Biochemist: The target is L-dopachrome isomerase from Parthenolecanium corni: MPRFQLQTNVSESKITPEFLKSTVQVVADMLGRSKEQVSVHVQGDQKICIGDTDGLSGIATLKSFGPHSDKDNKKYSIAICGHLNKTLGIPPNRVKIHFMAVTPSEIGTNNTTLHYILGGKD

The starting binder is a nanobody: QVQLVESGGGLVQAGGSLRLSCVVSGSDVAKEVFGWYRQAPGKQRELVAAIITPDYTEYVDSVKGRFTISKDNAKKTVYLQMNSLKPEDTADYFCNLVRLGLNIVRVWGQGTQVTVSS

The predicted pose of the binder on its target:
């Protein structure tokens, strides 16, 4: 279950349902996953400073199953930066992304973890 | 409608090898999570191996180094390669699709019997 989280100083009014669904699709496509497995969380109107500058920015985290190779993370950065630039106008050099690999034990849902959903044991 | 059909089970001597196949219809194999499970007489069904992404697989300890799960997206098939088989590997083997979304959806195959004789 990949999760993409974005905090941005872009106006909340630009964080539309259409933007959220298009972001789900971009994340699904770049990871080779179905969109049903992707969750997206976006907060607009955030106060962000990068160094001493306050221009349009995005701070993001992508959590997904590993491994994340350097080549794969570069591909993901290109896809995310391109999408945020096209849709929200955020310059690519003001997008900062943390890539985090997670395991089934680190994903909770439905009162359990993916480890147990997949049939894992204690 | 998603369907899973297992094949490749049978009788094999201890130390032998067997490859199970799970043919998938009605789903995009590249994007789904699959597992092989087994149930021996008098035991609960247990996970044997899971393939979550092409690069992320999990195995139960008793089969590590002997069994390999893989998939071929073009043939819409999930495989379990079983090497160095032991009598304790005797079980019904089941292929399973897990769709991880808002709801957790599981699709099971009918199973294939593996019998390992000494």
């Amino acid at each position: 279950m990949p999760r993409f989280q974005l905090q941005t100083n872009v106006s909340e009014s630009k964080i539309t349902p259409e933007f959220l669904k298009s972001t789900v699709q971009v994340v699904a496509d770049m990871l080779g996953r179905s969109k049903e497995q992707v969750s997206v969380h976006v907060q607009g109107d955030q106060k962000i400073c990068i160094g001493d500058t306050d221009g349009l920015s995005g701070i993001a985290t992508l959590k997904s199953f590993g491994p994340h190779s350097d080549k794969d993370n570069k591909k993901y950065s290109i896809a995310i930066c391109g999408h945020l630039n096209k849709t929200l106008g955020i310059p690519p050099n003001r997008v900062k992304i943390h890539f985090m690999a997670v395991t089934p034990s680190e994903i909770g849902t439905n009162n359990t973890t993916l480890h147990y959903i997949l049939g894992g044991k204690d | 409608q998603v369907q899973l059909v297992e094949s490749g089970g049978g009788l094999v001597q201890a130390g032998g090898s067997l490859r199970l196949s799970c043919v998938v219809s009605g789903s995009d194999v590249a994007k789904e999570v699959f597992g092989w499970y087994r149930q021996a007489p008098g035991k609960q069904r247990e996970l044997v191996a899971a393939i979550i992404t092409p690069d992320y697989t999990e195995y139960v300890d008793s089969v590590k180094g002997r069994f390999t799960i893989s998939k071929d997206n073009a043939k819409k098939t999930v495989y379990l390669q079983m090497n160095s088989l032991k009598p304790e590997d005797t079980a019904d083997y089941f292929c399973n699709l897990v769709r991880l979304g808002l709801n957790i959806v599981r699709v099971w195959g009918q199973g294939t019997q593996v019998t390992v004789s000494s």

Where do they meet?

Structural biologist: On a patch of target loops and helices. With each chain numbered sequentially, not by an antibody scheme, CDR1 lies by target R33 and Q37, and CDR2 covers target F65, P104 and L118. CDR3 reaches target M1, L114 and I117, while the binder's framework Y37 hydrogen-bonds to the backbone of target L118. All structures and outcomes here are computed, so experiments might show otherwise.

Biochemist: Is the binder mutant with E32S, Y56K and L102K a gain or a loss?

Structural biologist: A large predicted loss, with no reliable placement on the target. Binder E32 and L102 only graze the site, but Y56 in CDR2 rests against target F65, G66, T103 and P104. A charged lysine probably suits that largely nonpolar surface poorly, though the three mutations aren't separated.

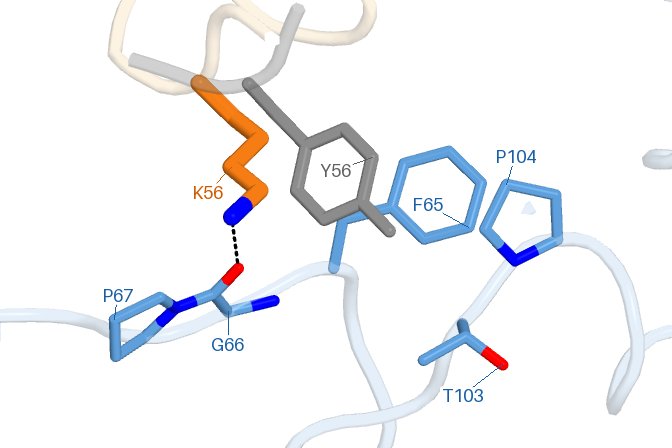
Y56K beside target F65, G66, T103 and P104, with the old side chain gray, the new one orange and target residues blue. In every panel, a dashed line is a polar contact in that particular model; the description keeps to bonds found in a majority of the models.

Biochemist: If the binder carried T53S, Y56L and R106H, would binding get stronger?

Structural biologist: Yes, it is predicted to, and this becomes the running best. Oddly, all three positions lose contact: S53 eases off target F65, L56 keeps only that ring, and H106 lacks the arginine's hydrogen bond to target I117. CDR3 may compensate, as binder L100 gains target Q37 and F65, and binder I104 gains target M1.

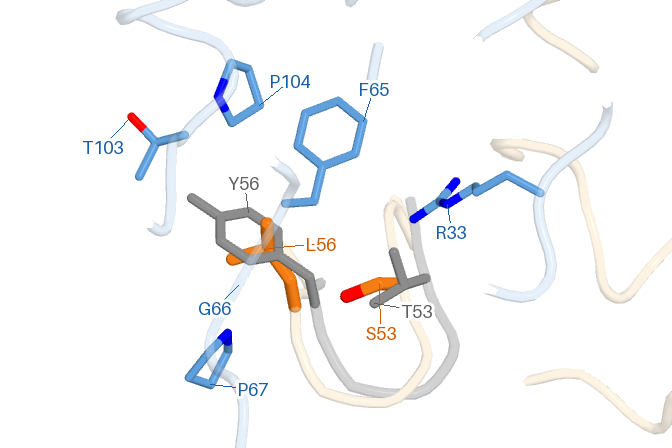
Y56L and T53S near target R33, F65, G66 and P104.

Biochemist: Do I52F, D55Y and L100D undermine what the running best does well?

Structural biologist: Yes, severely in the prediction, which finds no convincing bound arrangement. Binder I52 had nestled among target F65, P104 and L118, binder D55 against target P67, and binder L100 against target M1, Q37, F65 and L114. Extra bulk in CDR2 or a charge in that greasy CDR3 site could be responsible.

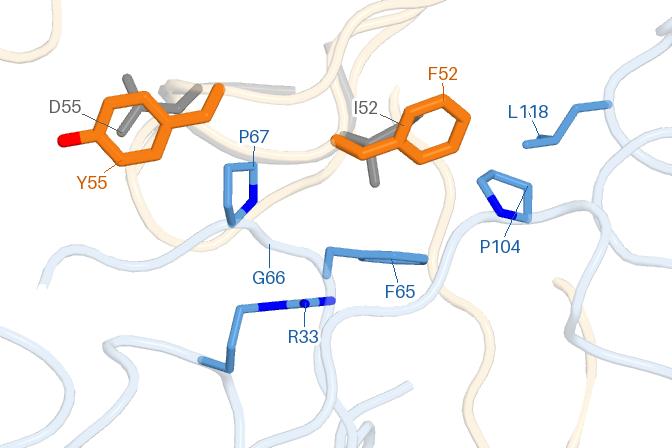
I52F and D55Y near target F65, P67, P104 and L118.

Biochemist: Do I52L, L56Y and E58L make it a weaker binder?

Structural biologist: No, a stronger one by prediction, and the new running best. Binder L52 keeps isoleucine's hydrophobic partners and its backbone hydrogen bond to target R33. The restored Y56 regains target G66 and P104, while binder L58 brushes target P104 and L118. Better coverage of this nonpolar patch may explain the gain. Elsewhere, binder E46 forms a salt bridge with target K121, though binder D55 leaves target P67 and sits near the like-charged target D72.

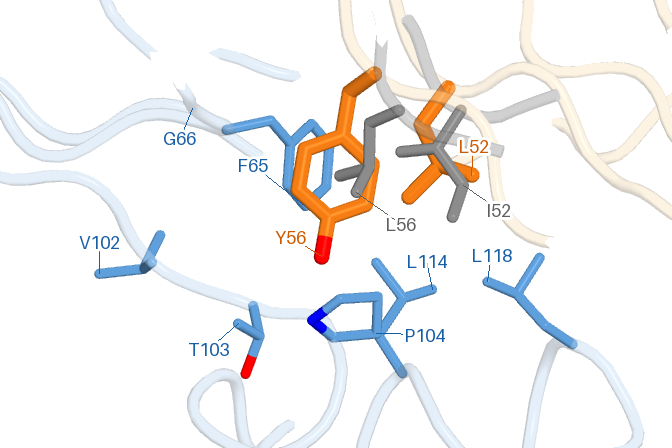
I52L and L56Y among target F65, G66, P104 and L118.

Biochemist: Would you call K31Y, P54L and L100G a gain or a loss?

Structural biologist: A heavy computed loss, leaving the binding mode uncertain. Binder K31 had lain along target R33 and S34, while binder P54 made little contact. Glycine at 100 removes the side chain that met target M1 and L114, a plausible cause, although the other mutations may contribute.

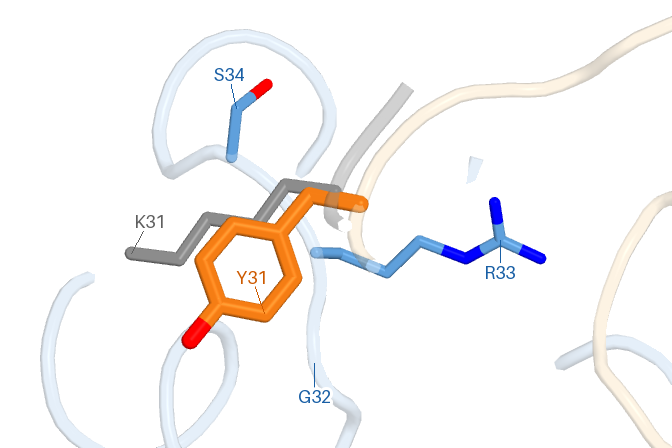
K31Y beside target G32, R33 and S34.

Biochemist: With A30D, S53A and L58G, would binding strengthen?

Structural biologist: No, it is expected to weaken. Binder A53 sits closer against target R33 and F65, and position 30 still just skims target G32. However, binder G58 gives up leucine's light touch on target P104 and L118, and the salt bridge to target K121 goes. Glycine may also loosen the binder's strand.

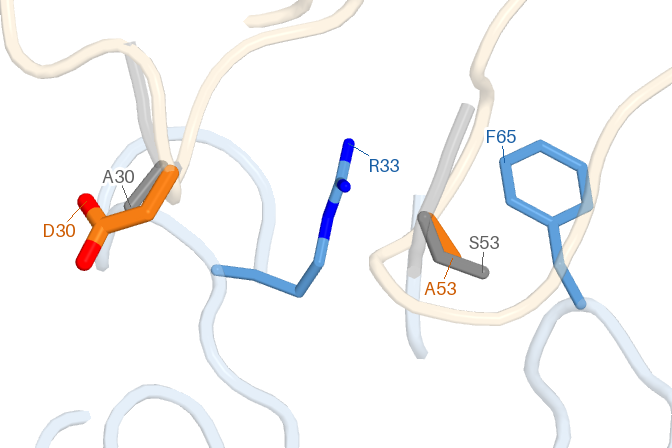
S53A and A30D with target R33 and F65.

Biochemist: Do L52M, S53W and L100P undermine the running best?

Structural biologist: Yes, predicted binding falls sharply, with no dependable pose. Tryptophan may crowd the spot where serine grazed target R33 and F65, next to the altered hydrophobic contact at 52. Proline may distort CDR3 where leucine met target M1 and L114.

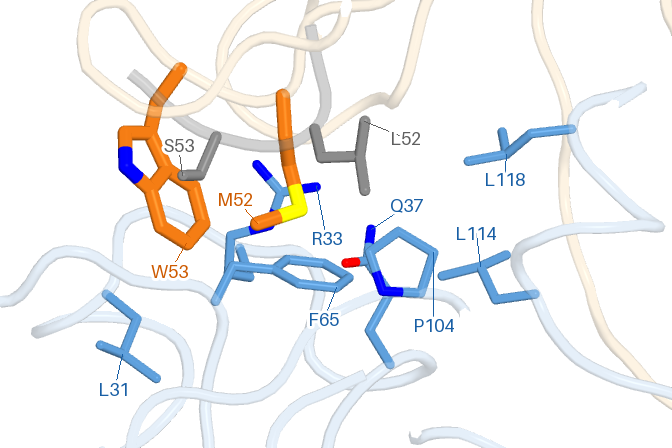
L52M and S53W laid onto the earlier design's pose, near target R33, F65, P104 and L118.

Biochemist: Do A30S, V33K and L52V weaken binding?

Structural biologist: Yes, greatly in the model, and the complex is no longer well defined. Binder A30 was peripheral, but valine at 52 has less reach toward target F65, P104 and L118. Lysine at binder position 33 could also bring a positive charge too close to the target's R33.

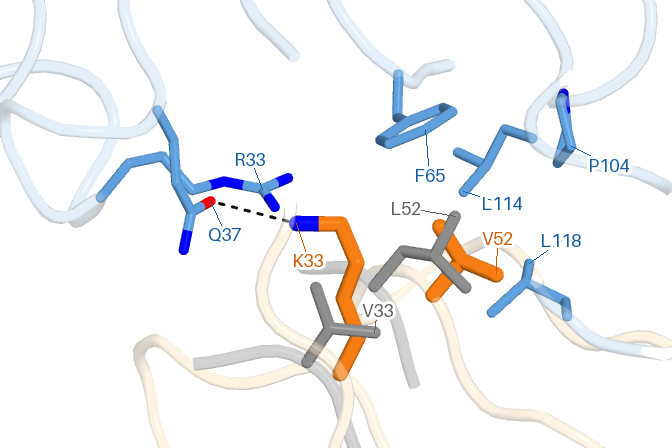
L52V and V33K near target R33, F65, P104 and L118.

Biochemist: Is D55R alone a gain or a loss, in your view?

Structural biologist: Seemingly neither; it is a predicted wash and isn't kept. Arginine turns the like-charge pairing with target D72 into a salt bridge, while binder E46 loses its bridge to target K121. The two may cancel, or such charge pairs may simply be worth little in water.

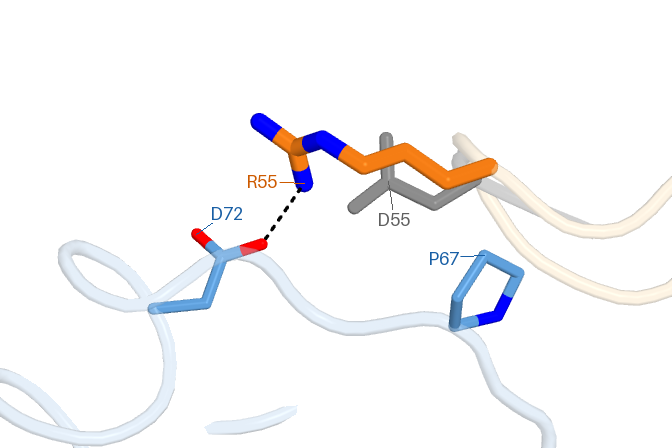
D55R beside target P67 and D72.

Biochemist: If it carried A30V, Y56F and G101F, would it bind more tightly?

Structural biologist: No, modelled binding weakens instead. Binder F56 keeps tyrosine's partners, V30 drifts from target G32, and binder F101 leans on target E36. CDR1 trades hydrogen bonds: binder E32 gains them to target S34 and Q37, while nearing the acidic target E36, and binder K31 loses its backbone bond to target Q37. The bridge to target K121 also goes, so no single cause stands out.

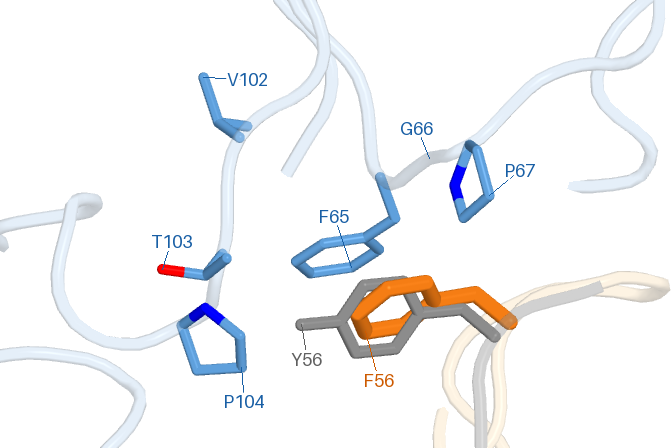
Y56F against target F65, G66 and P104.

Biochemist: Do L52I, S53T and H106Q undercut what already works?

Structural biologist: Yes, by a wide computed margin. The contacts at 52 and 53 hardly change. In the running best, binder H106 now hydrogen-bonds to the backbone of target I117, and glutamine loses that bond; the bridge to target K121 disappears too. Yet an earlier mutant improves without either, so the contacts don't fully explain this drop.

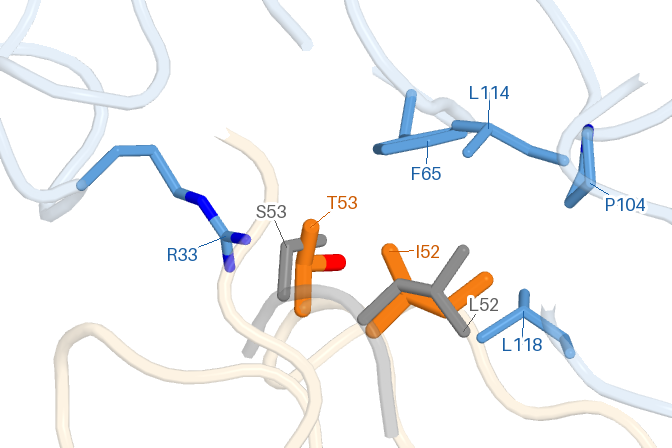
L52I and S53T near target R33, F65, P104 and L118.

Biochemist: Do K31R, L52M and I104L make a weaker binder?

Structural biologist: Yes, weaker by prediction. That is despite binder R31 adding a salt bridge to target D29 and hydrogen bonds to the backbone of target R33 and S34. Binder L104 still meets target I117, but binder M52 loses target P104. Flexible methionine perhaps fits less well than leucine, though its effect isn't isolated.

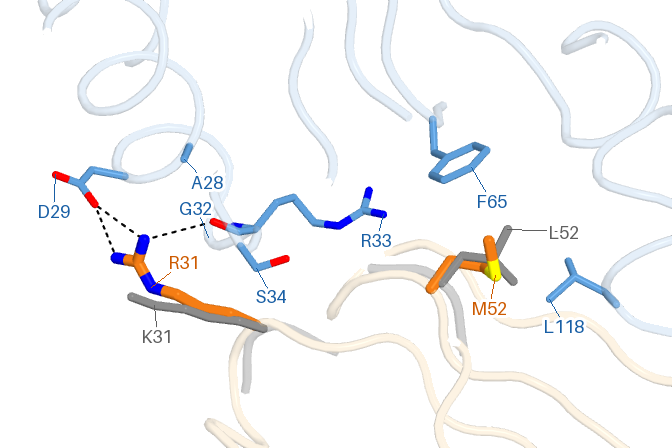
K31R and L52M with target D29, R33, S34, F65 and L118.

Biochemist: Gain or loss for E32D, L52I and G101R?

Structural biologist: A steep predicted loss. Binder R101 settles against target E36, and binder D32 stays marginal. Binder I52 keeps its hydrophobic neighbours but loses the backbone bond to target R33. Binder K31's bond to target Q37 and the bridge to target K121 also vanish, suggesting that the binder sits less snugly.

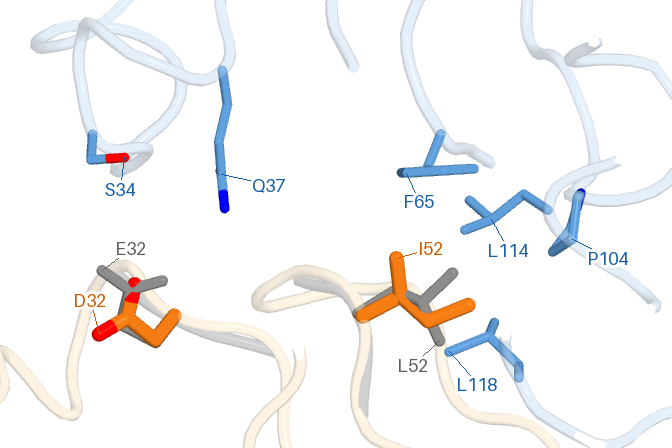
L52I and E32D with target S34, Q37, F65, P104 and L118.

Biochemist: Would E32M, Y56W and I104T strengthen binding?

Structural biologist: No, it is expected to weaken considerably. Binder W56 meets target T103 and P104 but leaves target F65 and G66, perhaps because the larger ring fits poorly. Binder T104 still contacts target I117, and binder M32 only skims target S34. The hydrogen bonds from binder K31 and H106 to target Q37 and I117 are lost as well.

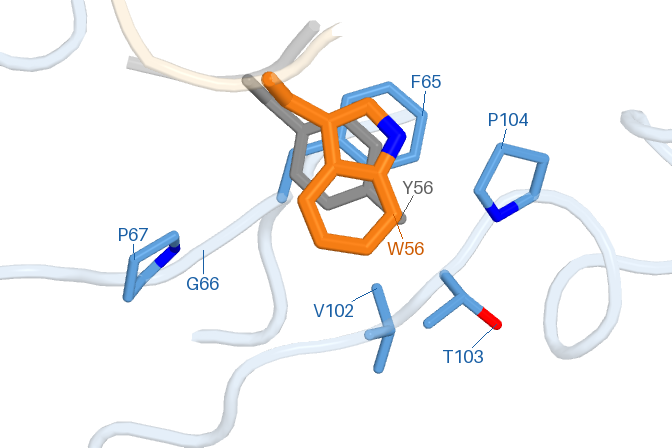
Y56W beside target F65, G66, T103 and P104.

Biochemist: Do V33I, L52Y and S53H undermine the running best's strengths?

Structural biologist: Yes, badly, according to the prediction. Binder I33 gains target F65 and L118, and binder H53 reaches target G66 and P67. But binder Y52 loses target L118, and binder Y56 comes off target F65. The bulkier residues seem to disturb how CDR2 fits.

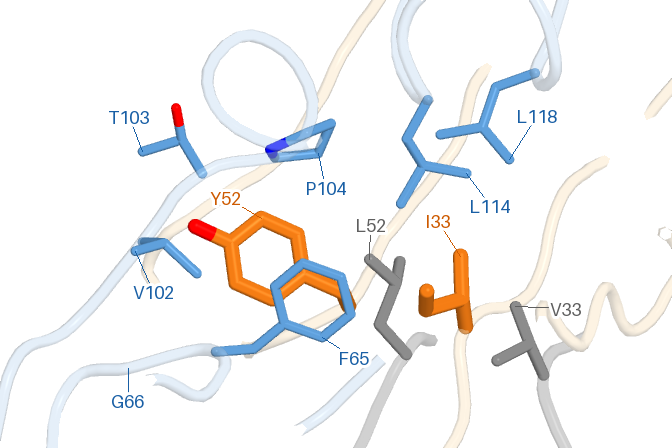
L52Y and V33I among target F65, G66, P104 and L118.

Biochemist: Does V105G make this a weaker binder?

Structural biologist: No, a stronger one in the model, and it becomes the running best. Neither valine nor glycine at this CDR3 position touches the target consistently, so the effect is presumably indirect, perhaps through backbone freedom. Binder K31 gains a backbone-to-backbone hydrogen bond with target S34, and binder E32 bonds to target S34 and Q37. The gain comes despite losing the bridge to target K121 and binder L52's contact with target P104.

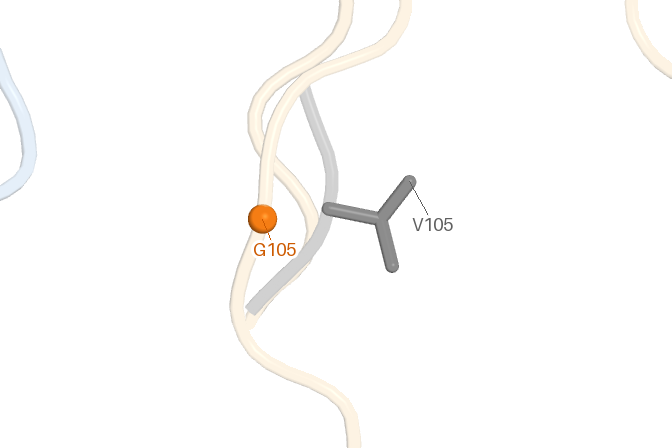
V105G, with no target residue close enough to be drawn.

Biochemist: Are S53G, L58E and H106N together a gain or a loss?

Structural biologist: A large loss, as computed. Binder G53 loosens the contact with target R33, and binder N106 loses the backbone bond to target I117. Binder E58 presses closer to target P104, but a carboxylate may be a poor partner for that nonpolar ring.

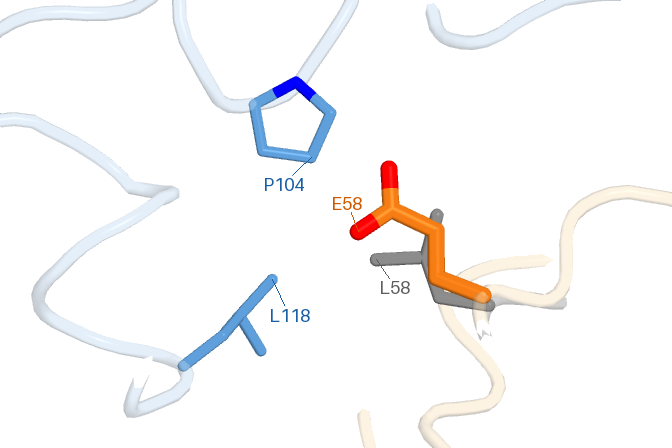
L58E beside target P104 and L118.

Biochemist: Which design comes out best overall?

Structural biologist: The one carrying I52L, T53S, E58L, V105G and R106H, with a confidently modelled interface and far better predicted binding than the start: QVQLVESGGGLVQAGGSLRLSCVVSGSDVAKEVFGWYRQAPGKQRELVAAILSPDYTLYVDSVKGRFTISKDNAKKTVYLQMNSLKPEDTADYFCNLVRLGLNIGHVWGQGTQVTVSS

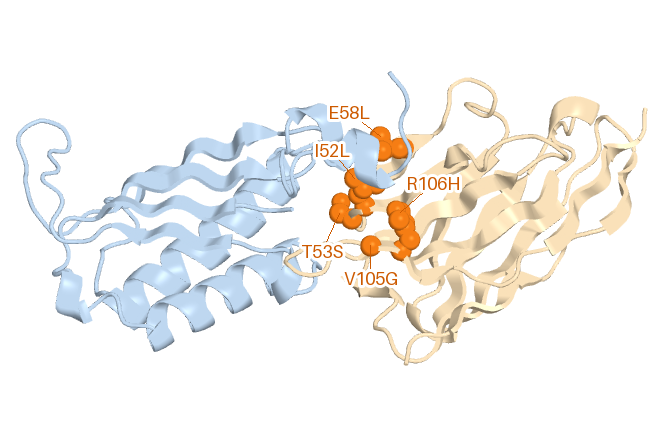
The whole final complex, with the target pale blue, the binder pale orange and side chains that differ from the start as orange spheres.

Biochemist: So what does this target want from a binder?

Structural biologist: The predictions favor well-fitted hydrophobic side chains: leucine at 52 against target F65 and L118, tyrosine at 56 across target F65, G66 and P104, leucine at 100 against target M1 and L114, and isoleucine at 104 by target T109, N110 and I117. Binder Y37 and V98 also cover target L118.

Around that core they favor hydrogen bonds, from binder K31 and E32 to target S34 and Q37, from binder L52's backbone to target R33, and from binder Y37 and H106 to the target backbone at L118 and I117. Small serine at 53, leucine at 58 and glycine at 105 complete the design, though only glycine's benefit is shown in isolation.

They disfavor mutants with aromatic bulk at 52 or 53, lysine or tryptophan at 56, aspartate, glycine or proline at 100, or an amide at 106, all judged alongside other mutations. Added salt bridges to target D29 or D72 come with no predicted gain, so fit appears to matter more than extra charge pairs.